Scientist: The target is a bacterial DUF5658 domain-containing protein: MAGGGQENAEKTFESVTKDADVARKAKLHLALQIADAMTTMIILSKGGRELNPLLRLSPNNPEASVVIPKALGLMMGKRELDKMPIEDKEEAKKVLNMLNIFYLGLLANNVYQLMK

The starting minibinder has 94 residues: MSAKEKFFKEVKEEVKEAREKLEKYLKKNKDKLSKEELKAIKILLYIFEGMELMVEFFSIYLFSGDVEKIAEYSERINRAIGEFLEFLEKVEKE

Here is the predicted structure of the unmutated complex.
Amino acid sequence: MAGGGQENAEKTFESVTKDADVARKAKLHLALQIADAMTTMIILSKGGRELNPLLRLSPNNPEASVVIPKALGLMMGKRELDKMPIEDKEEAKKVLNMLNIFYLGLLANNVYQLMK
Amino acid sequence: MSAKEKFFKEVKEEVKEAREKLEKYLKKNKDKLSKEELKAIKILLYIFEGMELMVEFFSIYLFSGDVEKIAEYSERINRAIGEFLEFLEKVEKE
Repeated sequence: MAGGGQENAEKTFESVTKDADVARKAKLHLALQIADAMTTMIILSKGGRELNPLLRLSPNNPEASVVIPKALGLMMGKRELDKMPIEDKEEAKKVLNMLNIFYLGLLANNVYQLMK
Repeated sequence: MSAKEKFFKEVKEEVKEAREKLEKYLKKNKDKLSKEELKAIKILLYIFEGMELMVEFFSIYLFSGDVEKIAEYSERINRAIGEFLEFLEKVEKE
């Protein structure tokens, strides 16, 4: 049973996401996770740029090249889709709805911070 | 292509479509929008652009491992972030 845990998780993901409603909610969730990572990184980079005036003169943002790996790590740490049970389409919808509402709120707050 | 890889590709296309719709809305309604509405829409457009690049970056990193493309998208993301920060600085002074 070599690789059984990873292979089973991939098959579970494929089975659950074949439901059109689950797939739509999961796509929204991934988009929200990426939006959260992007906006959080911009907010942090804005703070760093304001503390170091020399970074304002750089056409590239060197702090962003350090920050992107953090965004990747945070997104991967928040996503354990490999563990979803096959028979739980309705549970997946409920969990995704709750997560999407929560991350939509986080995104709204981040956009508010960027507008100030 | 794995189910997870296809999933990332679909998300990228949906983000691109949303950005294109928002761009068309801005172009059509620019003269009717308040100063605050214009600022919010432009911020959202920068966010969508960054999201498209990040979805592709993560997809390449997770499913391809193509080092040259990973470096290319990392540079494009950094450039997009810099442009976004320049926009925010410009708008803050207005």

How does it sit?

Colleague: Three binder helices meet a largely helical surface. The first lies against target F13, K27 and L30, the second runs along target I34 and M38 and reaches M115, and the third covers target I42, S45 and K46. All structures and binding effects here are computed and would need testing at the bench.

Scientist: In helix 1, V15 only grazes target A31. Is V15A predicted to bind more strongly or more weakly?

Colleague: More weakly, and it has no reliable pose. So little target contact hardly explains that; valine may support the binder's own packing.

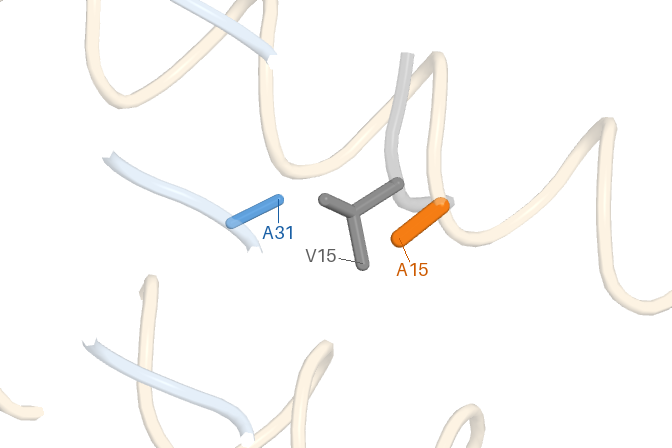
V15A beside target A31, with the old side chain gray, the new one orange and target residues blue. Here and below, any dashes link polar atoms that lie close in one sampled model; the discussion ignores those that don't recur across predictions.

Scientist: I47, in helix 2, rests on target T39. Does I47T make a better or worse binder?

Colleague: A better one, by prediction, and it becomes the baseline. Threonine touches target A35, M38 and T39, and binder F84 gains target M38. The smaller side chain may let the helices settle closer.

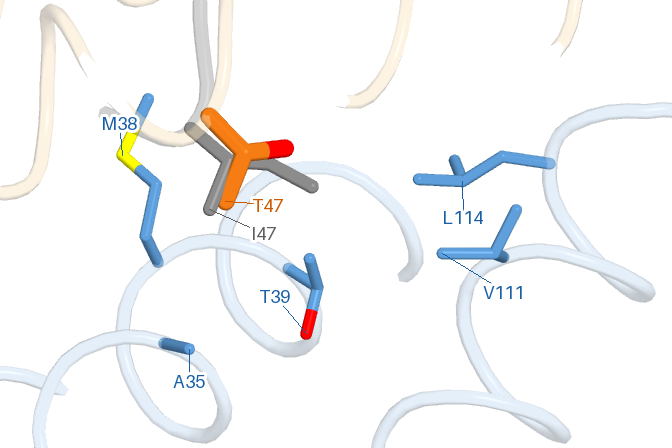
I47T with target A35, M38, T39, V111 and L114.

Scientist: Binder G82, in helix 3, has no stable target contact. Does G82K enhance binding?

Colleague: Yes, predicted binding improves, and the edit joins the baseline. Lysine makes no stable contact either. Replacing flexible glycine may steady the helix.

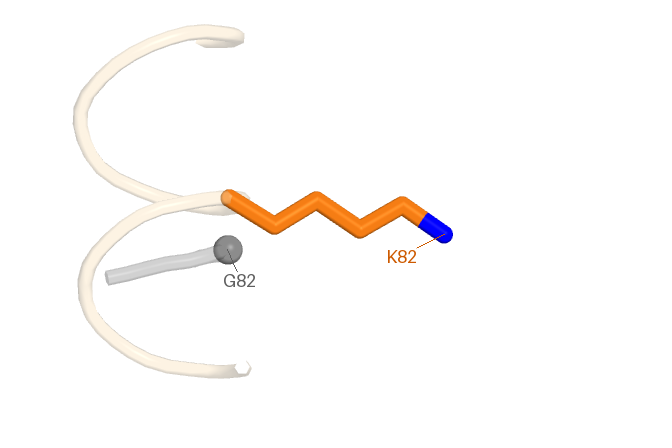
G82K, with no target residue near enough to draw.

Scientist: F58, in helix 2, lies against target I68, A71 and M75. Gain, loss or no change from F58L?

Colleague: Essentially no predicted change, so the baseline stays. Leucine merely brushes target I34, which suggests the ring's contacts are dispensable.

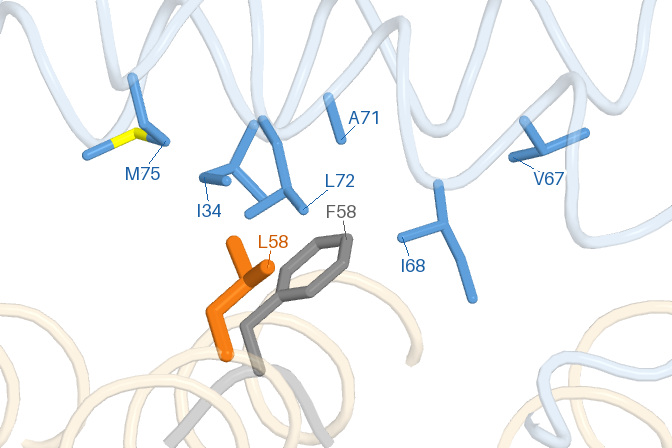
F58L with target I34, V67, I68, A71, L72 and M75.

Scientist: Next is F58Y/S74A/F84A. Besides F58's contacts, helix 3's S74 hydrogen-bonds to the backbone of target L54 and touches target L57, while F84 covers target M38 and I42. How does recognition change?

Colleague: Computed recognition is about the same, and the edits are dropped. Y58 grazes target I34, A74 loses steady contact, A84 keeps only target I42, and binder L62 leaves target L72. The lost contacts seem inessential, though the edits could offset each other.

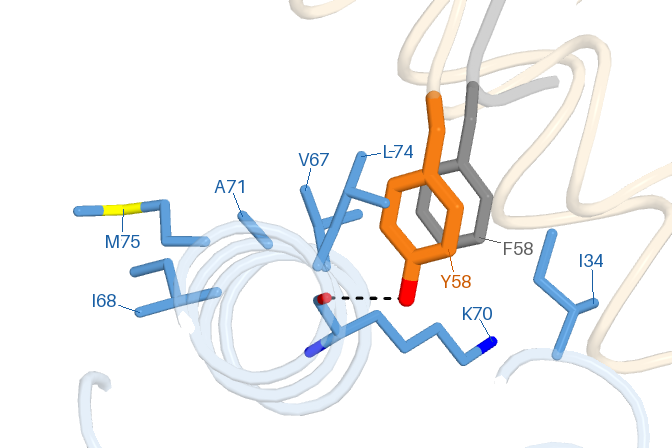
F58Y with target I34, V67, I68, K70, A71, L74 and M75.

Scientist: E36, in helix 2, just reaches target M115. Is E36D stronger or weaker than the baseline?

Colleague: Neither; predicted binding is equivalent, and E36 stays. Aspartate rests against target M115, while binder F57 loses target I68. Neither acid has a salt bridge here, so length may matter little.

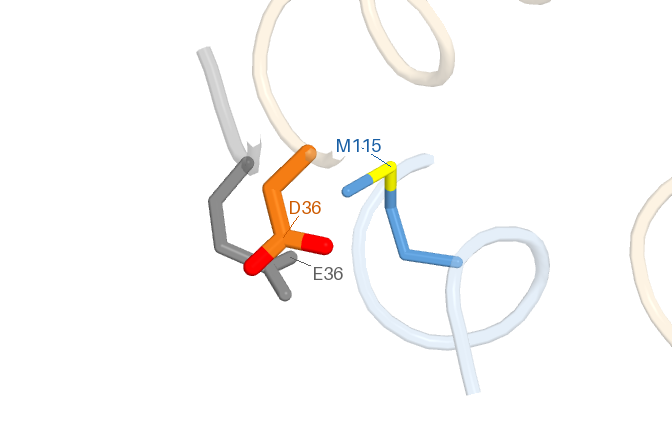
E36D with target M115.

Scientist: F8, in helix 1, sits on target L30 and M76. Better or worse with F8I?

Colleague: Far worse in the prediction. Isoleucine scarcely reaches target L30, the pose shifts, and binder F58 and L62 lose target I68 and L72, respectively. The ring probably spans a hydrophobic patch that a shorter, branched side chain cannot, bracing the neighboring helix too.

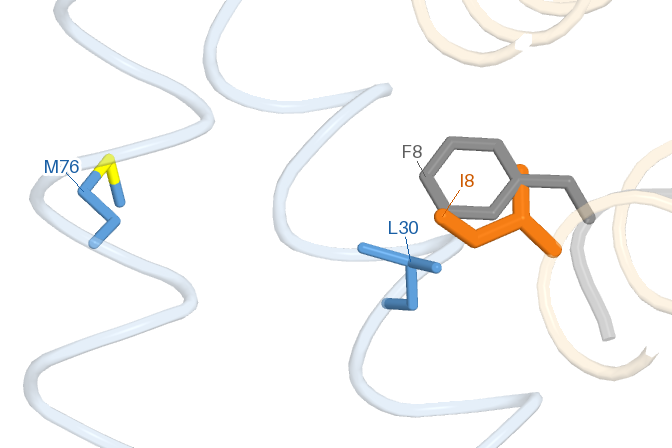
F8I with target L30 and M76.

Scientist: Binder V67, in helix 3, has no lasting target contact. Is binding enhanced by V67I?

Colleague: No, it is predicted to be essentially unaltered, so valine stays. Isoleucine finds no steady partner either, apparently leaving its extra carbon unused.

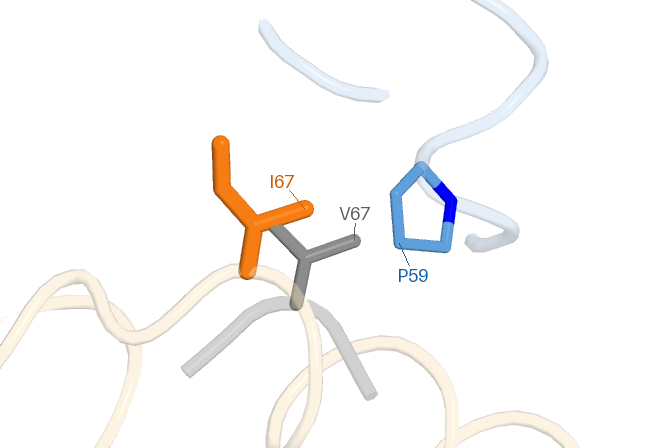
V67I with target P59.

Scientist: Now K4M/A40L/F84L. Helix 1's K4 touches target F13 and forms a salt bridge with target E10, but lies near the target's like-charged K78. A40, in helix 2, meets target M115, and F84 covers target M38 and I42. Gain, loss or no change?

Colleague: No appreciable change is predicted, and none is kept. M4 touches target E10, F13 and K78, with a backbone hydrogen bond to E10. L40 keeps target M115, and L84 only target I42. Losing the salt bridge may balance relief from repulsion, but the edits can't be separated.

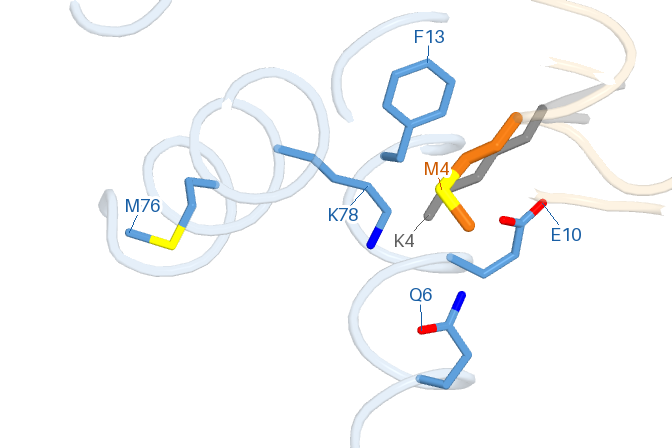
K4M with target Q6, E10, F13, M76 and K78.

Scientist: Binder F7 lies on target F13, A26, K27 and L30, and binder E10 pairs with that K27. Helix 2's I43 meets target V111, L114 and M115. How does F7W/E10D/I43H alter recognition?

Colleague: Modelled recognition worsens greatly, with no dependable pose. A bulkier ring, a shorter acid and a polar group on a hydrophobic patch could each disrupt the fit; none can be singled out.

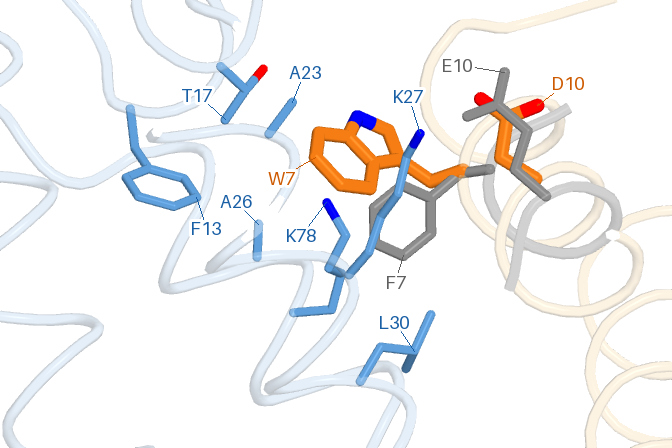
F7W and E10D with target F13, T17, A23, A26, K27, L30 and K78.

Scientist: L85, in helix 3, touches target S45 and K46. Is L85Y a stronger or weaker binder?

Colleague: Weaker, as modelled. Tyrosine keeps both contacts, but binder F57 and F58 lose target I68, and binder L62 loses target L72. The larger ring may tilt the binder away from that distant patch.

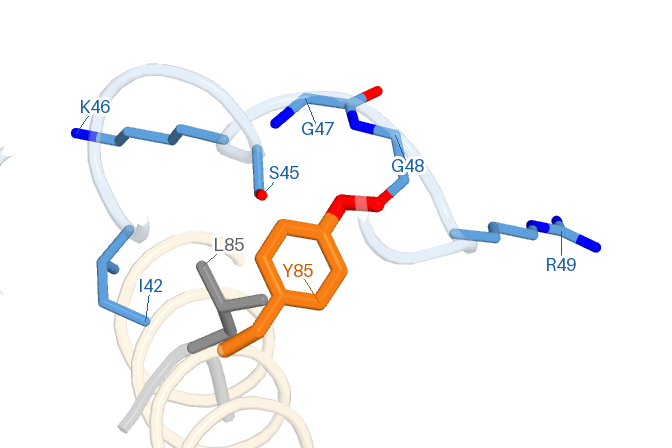
L85Y with target I42, S45, K46, G47, G48 and R49.

Scientist: Consider K4E/F84A/E92N. K4 still pairs with target E10 near target K78, F84 covers target M38 and I42, and helix 3's E92 skims target K46. Better or worse?

Colleague: Far better by prediction, and all three enter the baseline. E4 lies against target M75, K78 and R79, forming a salt bridge with R79 despite the target's nearby D82. A84 keeps target I42, and N92 brushes target K46, M115 and K116. Binder F7 trades target F13 for K78. An acid plausibly suits that basic patch, and F84A earlier belonged to a neutral combination, but no variant isolates the cause.

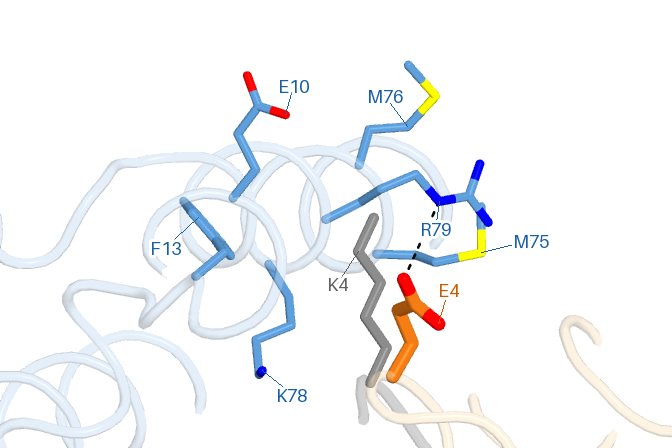
K4E with target E10, F13, M75, M76, K78 and R79.

Scientist: V11, in helix 1, nestles against target K27, L30 and A31. Does V11I enhance binding?

Colleague: No, predicted binding falls sharply. Isoleucine keeps target K27 and L30 but loses A31. The space probably fits valine too closely to admit another carbon.

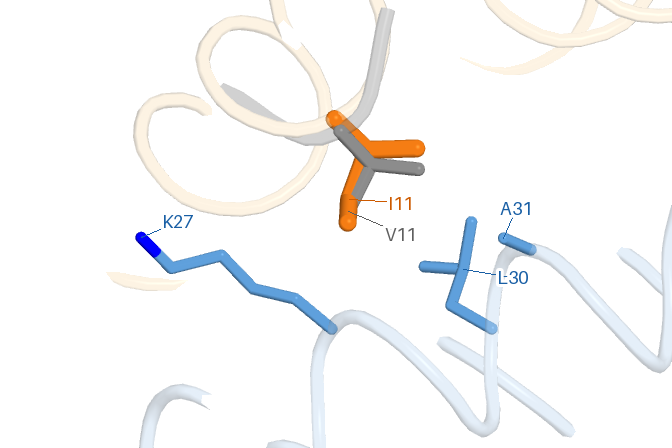
V11I with target K27, L30 and A31.

Scientist: Helix 2's F57 leans on the target's loop residue L57. Gain, loss or no change from F57Y?

Colleague: No real change in computed binding, so F57 stays. Tyrosine touches target L57 and I68 and hydrogen-bonds to the L57 backbone. That bond may only repay the cost of taking the hydroxyl out of water.

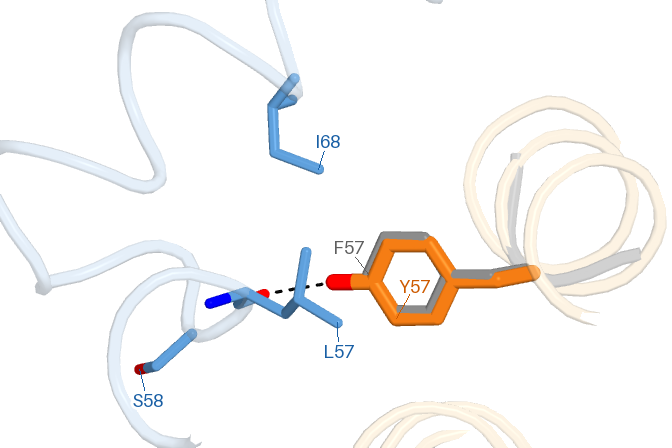
F57Y with target L57, S58 and I68.

Scientist: Binder V67 now grazes target P59 and N60. What does V67L do to recognition?

Colleague: Predicted recognition is about unchanged, and the baseline holds. Leucine has no steady target contact. As with isoleucine, the position seems too peripheral to matter much.

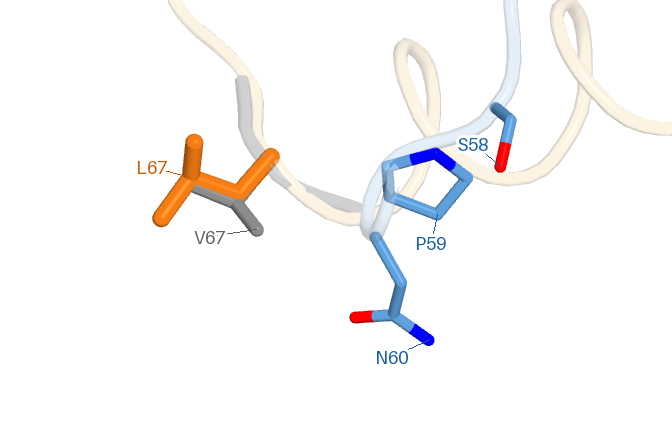
V67L with target S58, P59 and N60.

Scientist: V55, in helix 2, rests on target I34. Stronger or weaker with V55Q?

Colleague: Neither; it is expected to bind equivalently and isn't kept. Glutamine still touches target I34, perhaps through its carbon chain while its amide stays in water.

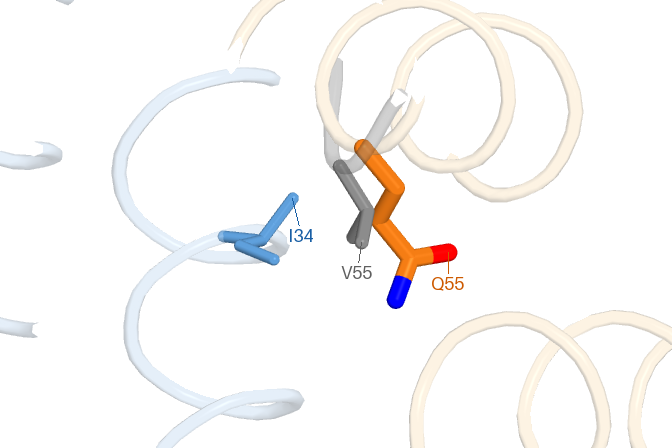
V55Q with target I34.

Scientist: Which design is best overall?

Colleague: The one carrying K4E/I47T/G82K/F84A/E92N, predicted to bind far better than the start, with a confidently modelled interface: MSAEEKFFKEVKEEVKEAREKLEKYLKKNKDKLSKEELKAIKILLYTFEGMELMVEFFSIYLFSGDVEKIAEYSERINRAIKEALEFLEKVNKE

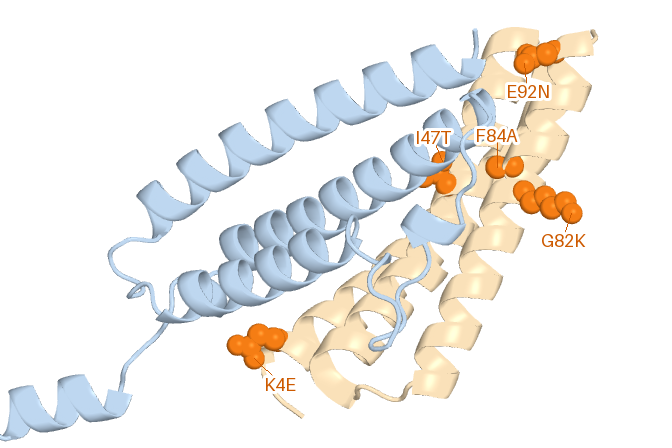
The final complex, with the target pale blue, the binder pale orange and side chains that differ from the start as orange spheres.

Scientist: What does this target want from a binder?

Colleague: The predictions favor a close hydrophobic fit around target L30, with phenylalanine at binder position 8 and valine at 11. They also favor valine at 15, threonine at 47 against target A35, M38 and T39, leucine at 85, and lysine over glycine at 82. An acid at 4, facing target K78 and R79, is favored in combination with A84 and N92.

Binder M51, M54 and I81 cover the target's hydrophobic stretch from A31 to I42, though they were never varied. Binder positions 36, 55, 57, 58 and 67 tolerate the substitutions tried, without predicted gain. The predictions argue against shrinking binder 8 or 15, enlarging 11 or 85, and changing F7, E10 and I43 together.